# Reshaping a minibinder for Streptomyces Immunity protein 35

The target is Immunity protein 35 from Streptomyces: MPPDTPTPPTTPEQALAIVRSRYAQPRLPDGTPAPLHVHEFDIGYLVYATLPPIADASGRPRPAAPGGSKVIVAKDTGETVAVPNYPVETAIALYRRQARQ

The starting design is a 94-residue minibinder: MSELFKEAKDFVLSQKDKFASIQSLYDPEYDVIYLQLKNKKKSTLDIEVYDYGEVYVTIIAFDDESLDLFLSIVKEFRKLMKKYRVKLYIIFMR

Backbone model:
Amino acid sequence: MPPDTPTPPTTPEQALAIVRSRYAQPRLPDGTPAPLHVHEFDIGYLVYATLPPIADASGRPRPAAPGGSKVIVAKDTGETVAVPNYPVETAIALYRRQARQ
Amino acid sequence: MSELFKEAKDFVLSQKDKFASIQSLYDPEYDVIYLQLKNKKKSTLDIEVYDYGEVYVTIIAFDDESLDLFLSIVKEFRKLMKKYRVKLYIIFMR
């Protein structure tokens, strides 16, 4: 079971530590951990792995990093929520809407 | 929205009785549908379907019961997707 009462983060590094304690880091094709990125916003930290596109011979525009979930860490509680791999601004907008409810 | 997206969405919605929430979002810019099943323990099964025939499944299971359920659902989803000849990738984040 995940912890119910983590310490609220005050830095991106603290948010990253919370995510690493609760979630497995996705792997690149060579088996090494995918780099994690933290995007700070007013009420939280959005944490996600950058996975390279697998291969693109089609010429279509693609999201830069398909697959994996994004994780939001709340600044006020340290609680985490895993969300689909939405674009960053979409994930934040939906999280703000859920937080007001 | 393609028949692939509709069938994937309908399949995920058919699982609703087993979960606390379902999310669905279609992004027309990249022609992708995002689907999530979440249980009360906050375990999630994410399914990301692209119109060109790639599917990314991400599993976050905080206990064995959630993991067993998600693997069963993914097995059924893979069978459903065979007619579309998709490439399906599974990612574990817990």
């Amino acid at each position: 079971m995940p912890p119910d009462t983590p310490t609220p983060p005050t830095t991106p590094e603290q948010a990253l530590a919370i995510v690493r304690s609760r979630y497995a880091q996705p792997r690149l094709p060579d088996g090494t951990p995918a780099p994690l990125h933290v995007h700070e916003f007013d009420i939280g930290y959005l944490v996600y792995a950058t996975l390279p596109p697998i291969a693109d011979a089609s010429g279509r525009p693609r999201p830069a990093a398909p697959g994996g979930s994004k994780v939001i860490v709340a600044k006020d509680t340290g609680e985490t929520v895993a969300v689909p791999n939405y674009p960053v601004e979409t994930a934040i907008a939906l999280y703000r809407r859920q937080a007001r409810q | 929205m393609s028949e692939l997206f509709k069938e994937a969405k309908d399949f995920v919605l058919s699982q609703k009785d087993k979960f606390a929430s379902i999310q669905s979002l279609y992004d027309p810019e990249y022609d992708v549908i995002y689907l999530q099943l979440k249980n009360k323990k906050k375990s999630t099964l994410d399914i990301e379907v692209y119109d060109y025939g790639e599917v990314y499944v991400t599993i976050i299971a905080f206990d064995d019961e959630s993991l067993d359920l998600f693997l069963s659902i993914v097995k059924e989803f893979r069978k459903l997707m065979k007619k579309y000849r998709v490439k399906l990738y599974i990612i574990f984040m817990r």

The site is mostly loops. The binder's sheet lies across target Pro66, Gly67, Gly68 and Ser69, flanked by the target stretches Arg22 to Pro26, Leu51 to Pro63 and Ala82 to Pro87.

All structures and binding changes here are computed, and none has been confirmed by measurement. Each candidate adds substitutions to the template, the best design so far.

## Asp31Gly, Tyr52Lys and Ser72Lys

Binder Tyr52 rests against target Arg60 and Arg62, while binder Asp31 and Ser72 make no steady contact. When these substitutions enter the template, predicted binding is essentially unchanged, so they are not kept. Lys52 sits near the like charge of target Arg62, and Gly31 grazes target Arg60. The ring at position 52 appears dispensable.

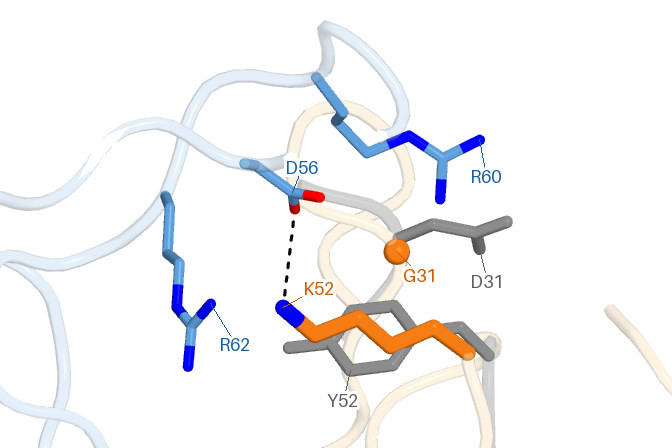
Tyr52Lys and Asp31Gly near target Asp56, Arg60 and Arg62, with old side chains gray, new ones orange and target residues blue. Here and below, any dashes link polar atoms that lie close in one sampled model; the text counts only contacts that most of the models share.

## Tyr34Glu, Tyr56Arg and Ile60Leu

Binder Tyr34 lies along target Pro84 to Pro87, Tyr56 covers target Ile54, Pro66 and Gly67, and Ile60 meets target Tyr23. Modelled binding under these substitutions is severely impaired, and no reliable complex emerges. Trading two rings for charged side chains probably removes useful packing, though the effects cannot be separated.

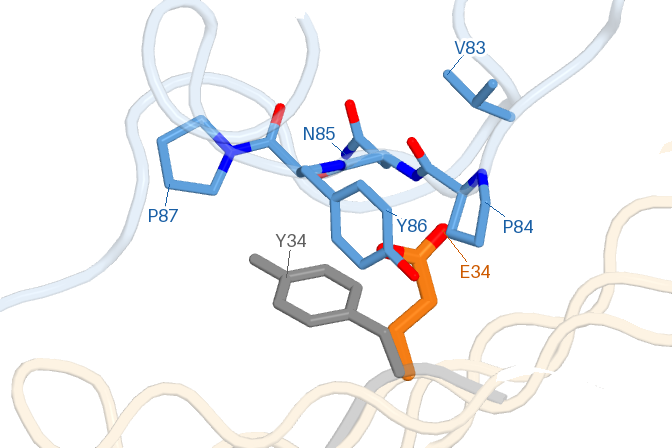
Tyr34Glu overlaid on the template's pose, beside target Val83 to Pro87.

## Asp46Gly and Glu48Gly

Binder Asp46 hydrogen-bonds to target Ser69, and Glu48 to the backbone of target Gly67. With both turned to glycine, binding is expected to fall far below the template's. The binder's placement becomes uncertain. Glycine cannot make either side-chain bond and may also loosen the strand.

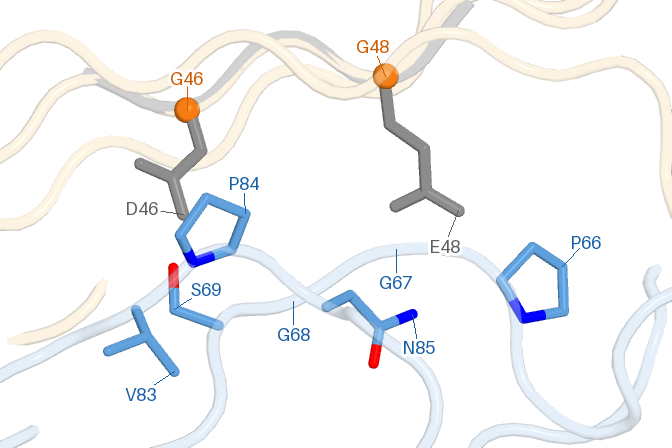
Glu48Gly and Asp46Gly overlaid on the template's pose, near target Gly67, Ser69 and Asn85.

## Gln23Glu, Glu54Asp and Phe62Glu

Binder Gln23 hydrogen-bonds to target Tyr86, Glu54 pairs with target Arg62, and Phe62 touches target Pro2 and Tyr23. In predicted binding, the advantage goes to the template.

Glu23 and Glu62 form salt bridges with target Arg97 and Arg22, but the shorter Asp54 leaves target Arg62 for Ile54, and binder Gln36 loses its bond to target Ala82. The new charge pairs seem not to repay those losses.

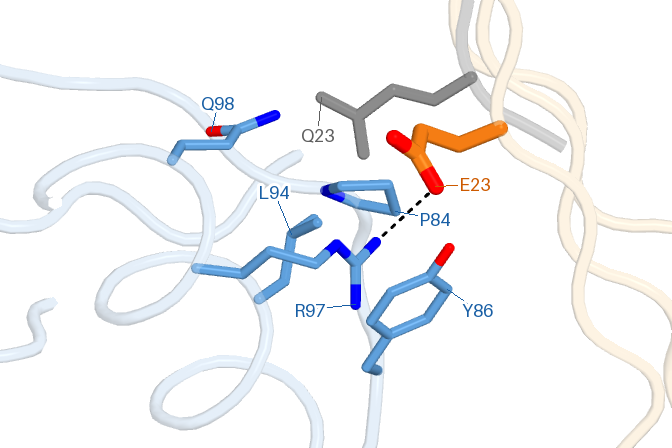
Gln23Glu with target Pro84, Tyr86 and Arg97.

## Glu48Phe, Phe92Trp and Arg94Gly

Binder Glu48 and Arg94 bond to the target backbone at Gly67 and Arg22, while Phe92 skims target Ala24. According to the model, this trio sharply decreases binding and leaves no trustworthy pose. A bulky ring unable to make Glu48's hydrogen bond is one plausible cause.

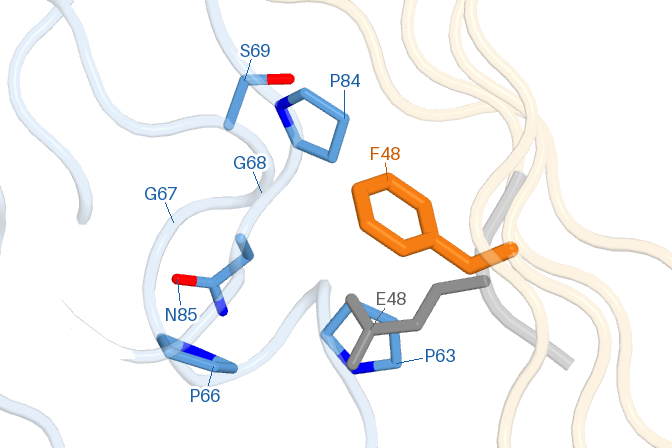
Glu48Phe with target Pro66 to Ser69 and Asn85.

## Lys38Tyr, Tyr52Val and Tyr56Phe

Binder Lys38 brushes target Val81 and Ala82, Tyr52 meets target Arg60 and Arg62, and Tyr56 spans target Ile54, Pro66 and Gly67. This candidate is predicted to underperform the template by a wide margin.

Phe56 no longer packs against target Ile54, Val52 makes only glancing contacts, and Tyr38 has no steady partner. Bonds to target Ala82 and Arg22 also vanish, so the damage may be cumulative.

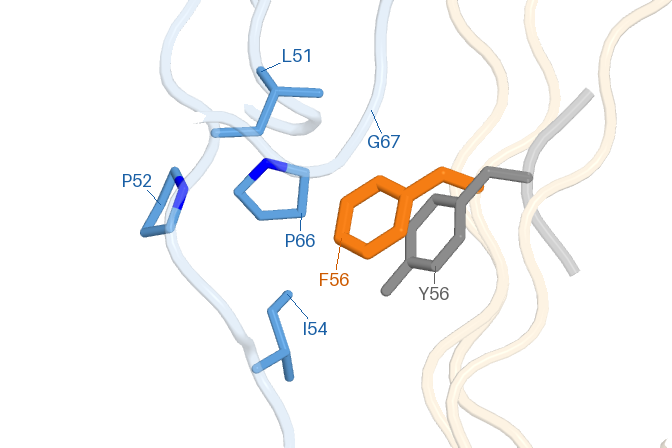
Tyr56Phe with target Ile54, Pro66 and Gly67.

## Tyr34Phe, Glu48Ala and Met93Val

Binder Tyr34, Glu48 and Met93 hydrogen-bond to the target backbone at Asn85, Gly67 and Ala24 respectively, Met93 through its own backbone. When all three are replaced, predicted binding is greatly weakened, with no dependable pose. Losing the hydroxyl and carboxylate may remove bonds that align the sheet.

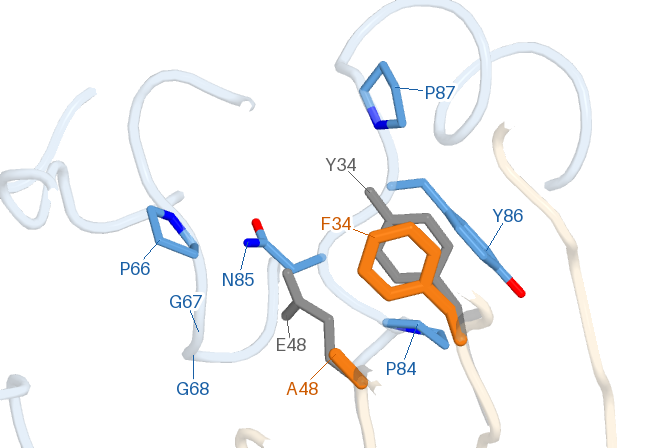
Tyr34Phe and Glu48Ala overlaid on the template's pose, near target Gly67 and Pro84 to Pro87.

## Ser24Pro, Arg85Gly and Arg94Gly

Of these binder residues, only Arg94 has a steady contact, its bond to target Arg22. Computed binding under these substitutions is impaired. That bond disappears, as does the one from binder Gln23 to target Tyr86. Proline fits strands poorly, so Pro24 may disturb its neighbor.

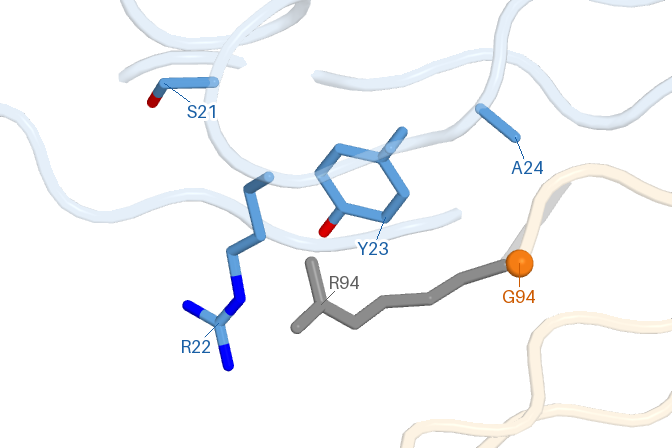
Arg94Gly beside target Ser21 to Ala24.

## Glu48Leu and Phe62Ile

Binder Glu48 bonds to target Gly67, and Phe62 leans on target Pro2 and Tyr23. With both made aliphatic, binding is expected to drop steeply, and the model cannot place the binder with confidence. Glycine, phenylalanine, alanine and leucine at position 48 all accompany this result. That implicates the glutamate, although it never changes alone.

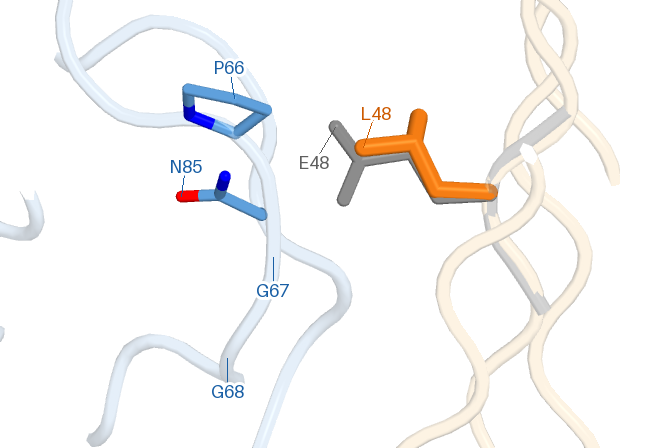
Glu48Leu overlaid on the template's pose, near target Pro66 to Gly68 and Asn85.

## Lys38Leu, Tyr56Asn and Phe62Tyr

Binder Lys38 grazes target Val81 and Ala82, Tyr56 covers target Ile54, Pro66 and Gly67, and Phe62 meets target Pro2 and Tyr23. The predicted comparison strongly favors the template. No convincing pose remains to inspect, but every replacement of Tyr56 has come with a large loss, suggesting that both ring and hydroxyl matter.

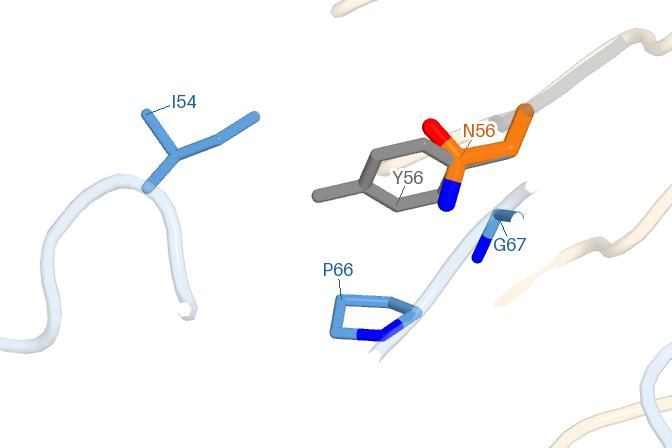
Tyr56Asn overlaid on the template's pose, with target Ile54, Pro66 and Gly67.

## Leu25Ala and Ile91Thr

Binder Leu25 sits against target Tyr86, and Ile91 against target Gly67. According to the model, this pair decreases binding. Ala25 still reaches target Tyr86, while Thr91 touches target Pro26 instead. The smaller side chains probably bury less nonpolar surface.

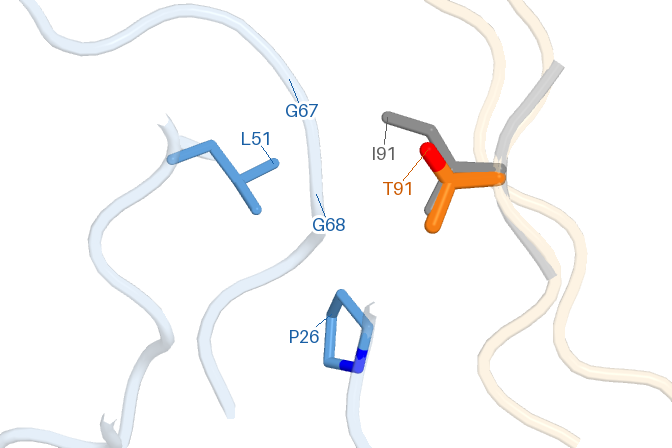
Ile91Thr with target Pro26, Leu51, Gly67 and Gly68.

## Gln36Arg and Tyr89Leu

Binder Gln36 bonds to the backbone of target Ala82 and touches target Pro84, while Tyr89 rests on target Ile54. The binder bearing both substitutions is predicted to outperform the template, and takes its place.

Arg36 keeps those contacts and adds target Val83. Leu89 stays on target Ile54, which gains packing from binder Lys87 and a backbone hydrogen bond from binder Tyr56. Some contacts elsewhere lapse, but arginine's reach, a closer fit around target Ile54, or both may outweigh them.

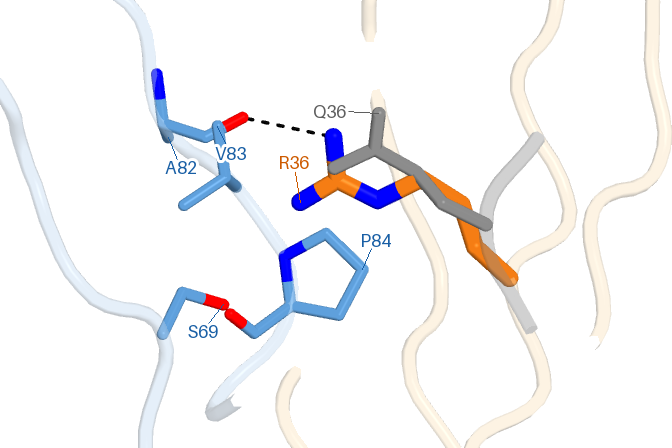
Gln36Arg with target Ser69 and Ala82 to Pro84.

## Asp27Leu, Glu29Lys and Asp64Glu

Binder Asp27 and Glu29 lightly touch target Pro87 and Pro61, and binder Asp64 has no steady contact. When these substitutions enter the new template, predicted binding is much weaker.

Leu27 meets target Tyr86 and Lys29 bonds to target Thr90, but binder Tyr34, Glu54 and Lys87 lose contacts with target Pro87, Ala55 and Ile54. The new interactions may pull the binder out of register.

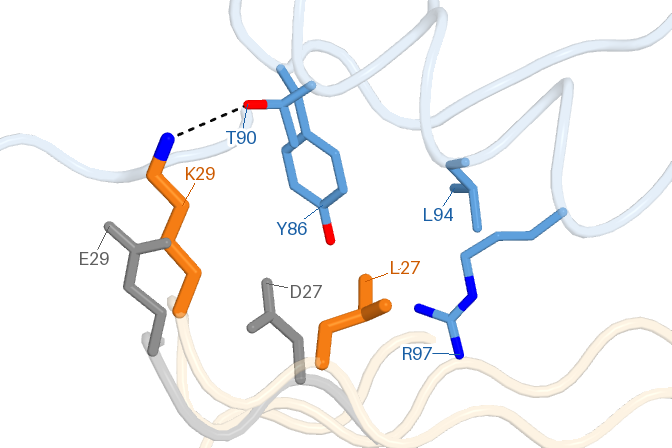
Asp27Leu and Glu29Lys near target Tyr86 and Thr90, with the template overlaid on the candidate's pose.

## Tyr52Lys and Leu88Met

Binder Tyr52 lies against target Arg60 and Arg62, and Leu88 just reaches target Ile54. Modelled binding under this pair is preserved, and the template stays. Met88 remains marginal, while Lys52 packs against target Arg60 despite their like charges, perhaps because its long chain partly replaces the ring.

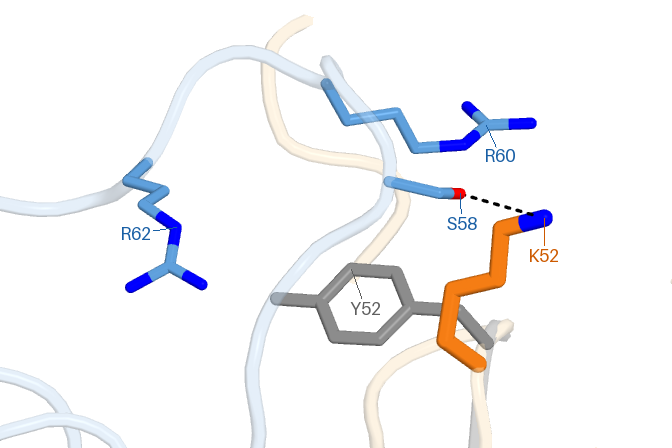
Tyr52Lys with target Ser58, Arg60 and Arg62.

## Glu29Lys, Thr44Ala and Leu88Met

Binder Glu29 and Leu88 skim target Pro61 and Ile54, and binder Thr44 has no steady partner. With these substitutions, binding is expected to increase, so all three join the template.

Their own contacts hardly change and do not explain the gain. Elsewhere, binder Tyr52 shifts from target Arg62 to Asp56, binder Glu54 moves its backbone bond from target Ala55 to Ile54, and binder Phe62 regains target Tyr23. Lys29 is evidently tolerable here, making Asp27Leu a likelier suspect in the earlier loss.

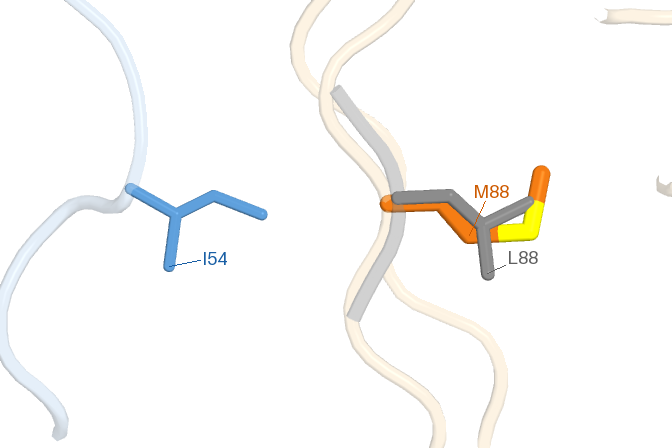
Leu88Met beside target Ile54.

## Ile91Leu and Phe92Tyr

Binder Ile91 now contacts target Pro26 and Gly67, and Phe92 brushes target Ala24. The predicted comparison is a tie, leaving the template unchanged. Leu91 meets target Leu51 and Gly67, and Tyr92 stays peripheral. Similar size and character probably make these swaps tolerable.

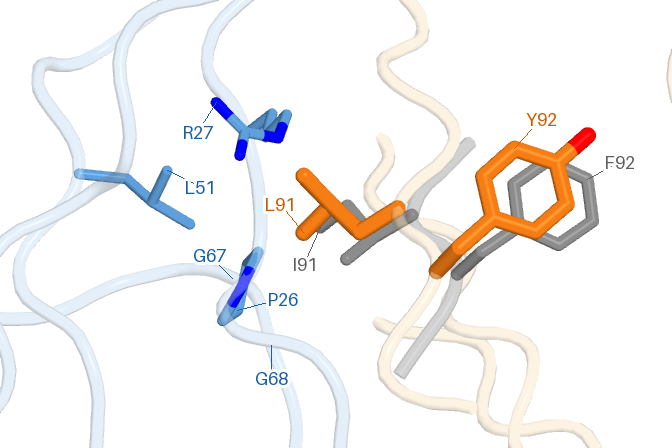
Ile91Leu and Phe92Tyr with target Pro26, Leu51 and Gly67.

## Tyr30Leu, Arg36Met and Ile91Val

Binder Tyr30 covers target Pro61 to Pro63, Arg36 bonds to target Ala82, and Ile91 touches target Pro26 and Gly67. According to the model, these substitutions decrease binding.

Leu30 leaves its loop contacts, Met36 packs without the hydrogen bond, and Val91 trades target Gly67 for Leu51. Binder Tyr34 also loses its bond to target Asn85. Any of these could contribute.

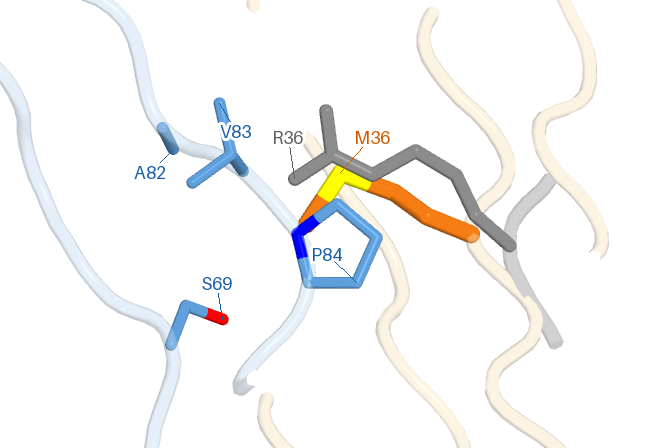
Arg36Met with target Ser69 and Ala82 to Pro84.

## The resulting design and what the target wants

The best design overall is: MSELFKEAKDFVLSQKDKFASIQSLYDPKYDVIYLRLKNKKKSALDIEVYDYGEVYVTIIAFDDESLDLFLSIVKEFRKLMKKYRVKMLIIFMR

It carries Glu29Lys, Gln36Arg, Thr44Ala, Leu88Met and Tyr89Leu. Its predicted binding is far better than the starting design's, and its interface is modelled with confidence.

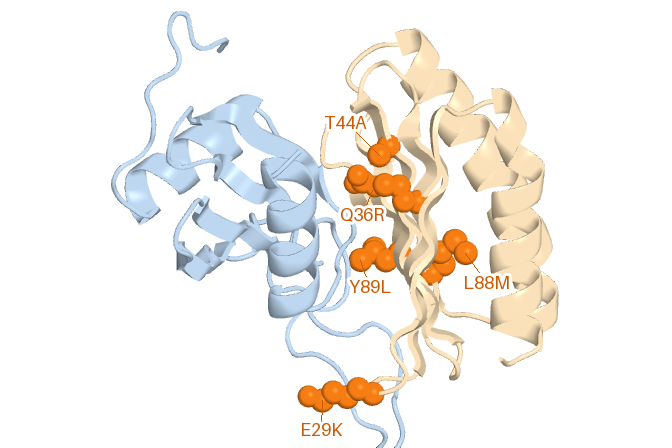
The final complex, with the target pale blue, the binder pale orange and side chains that differ from the start as orange spheres.

The predictions favor a sheet that hydrogen-bonds to the target's loops, mainly their backbone. Binder Glu48 reaches target Gly67, Asp46 reaches target Ser69, and Arg36 reaches target Ala82. Binder Tyr34 and Tyr56 combine such bonds with ring packing against target prolines. Binder Thr58, Met93 and Arg94 add further backbone bonds.

Around this center, the predictions favor nonpolar cover: Leu25 on target Tyr86, Tyr30 on target Pro61 to Pro63, Leu89 on target Ile54, and isoleucine or leucine at binder position 91. Binder position 52 tolerates tyrosine or lysine.

Because substitutions always come in groups, each preference is an inference. The predictions argue most consistently against replacing binder Glu48 or Tyr56, and also against altering binder Tyr34, shrinking nonpolar contacts, or gaining contacts at the rim at the expense of established ones.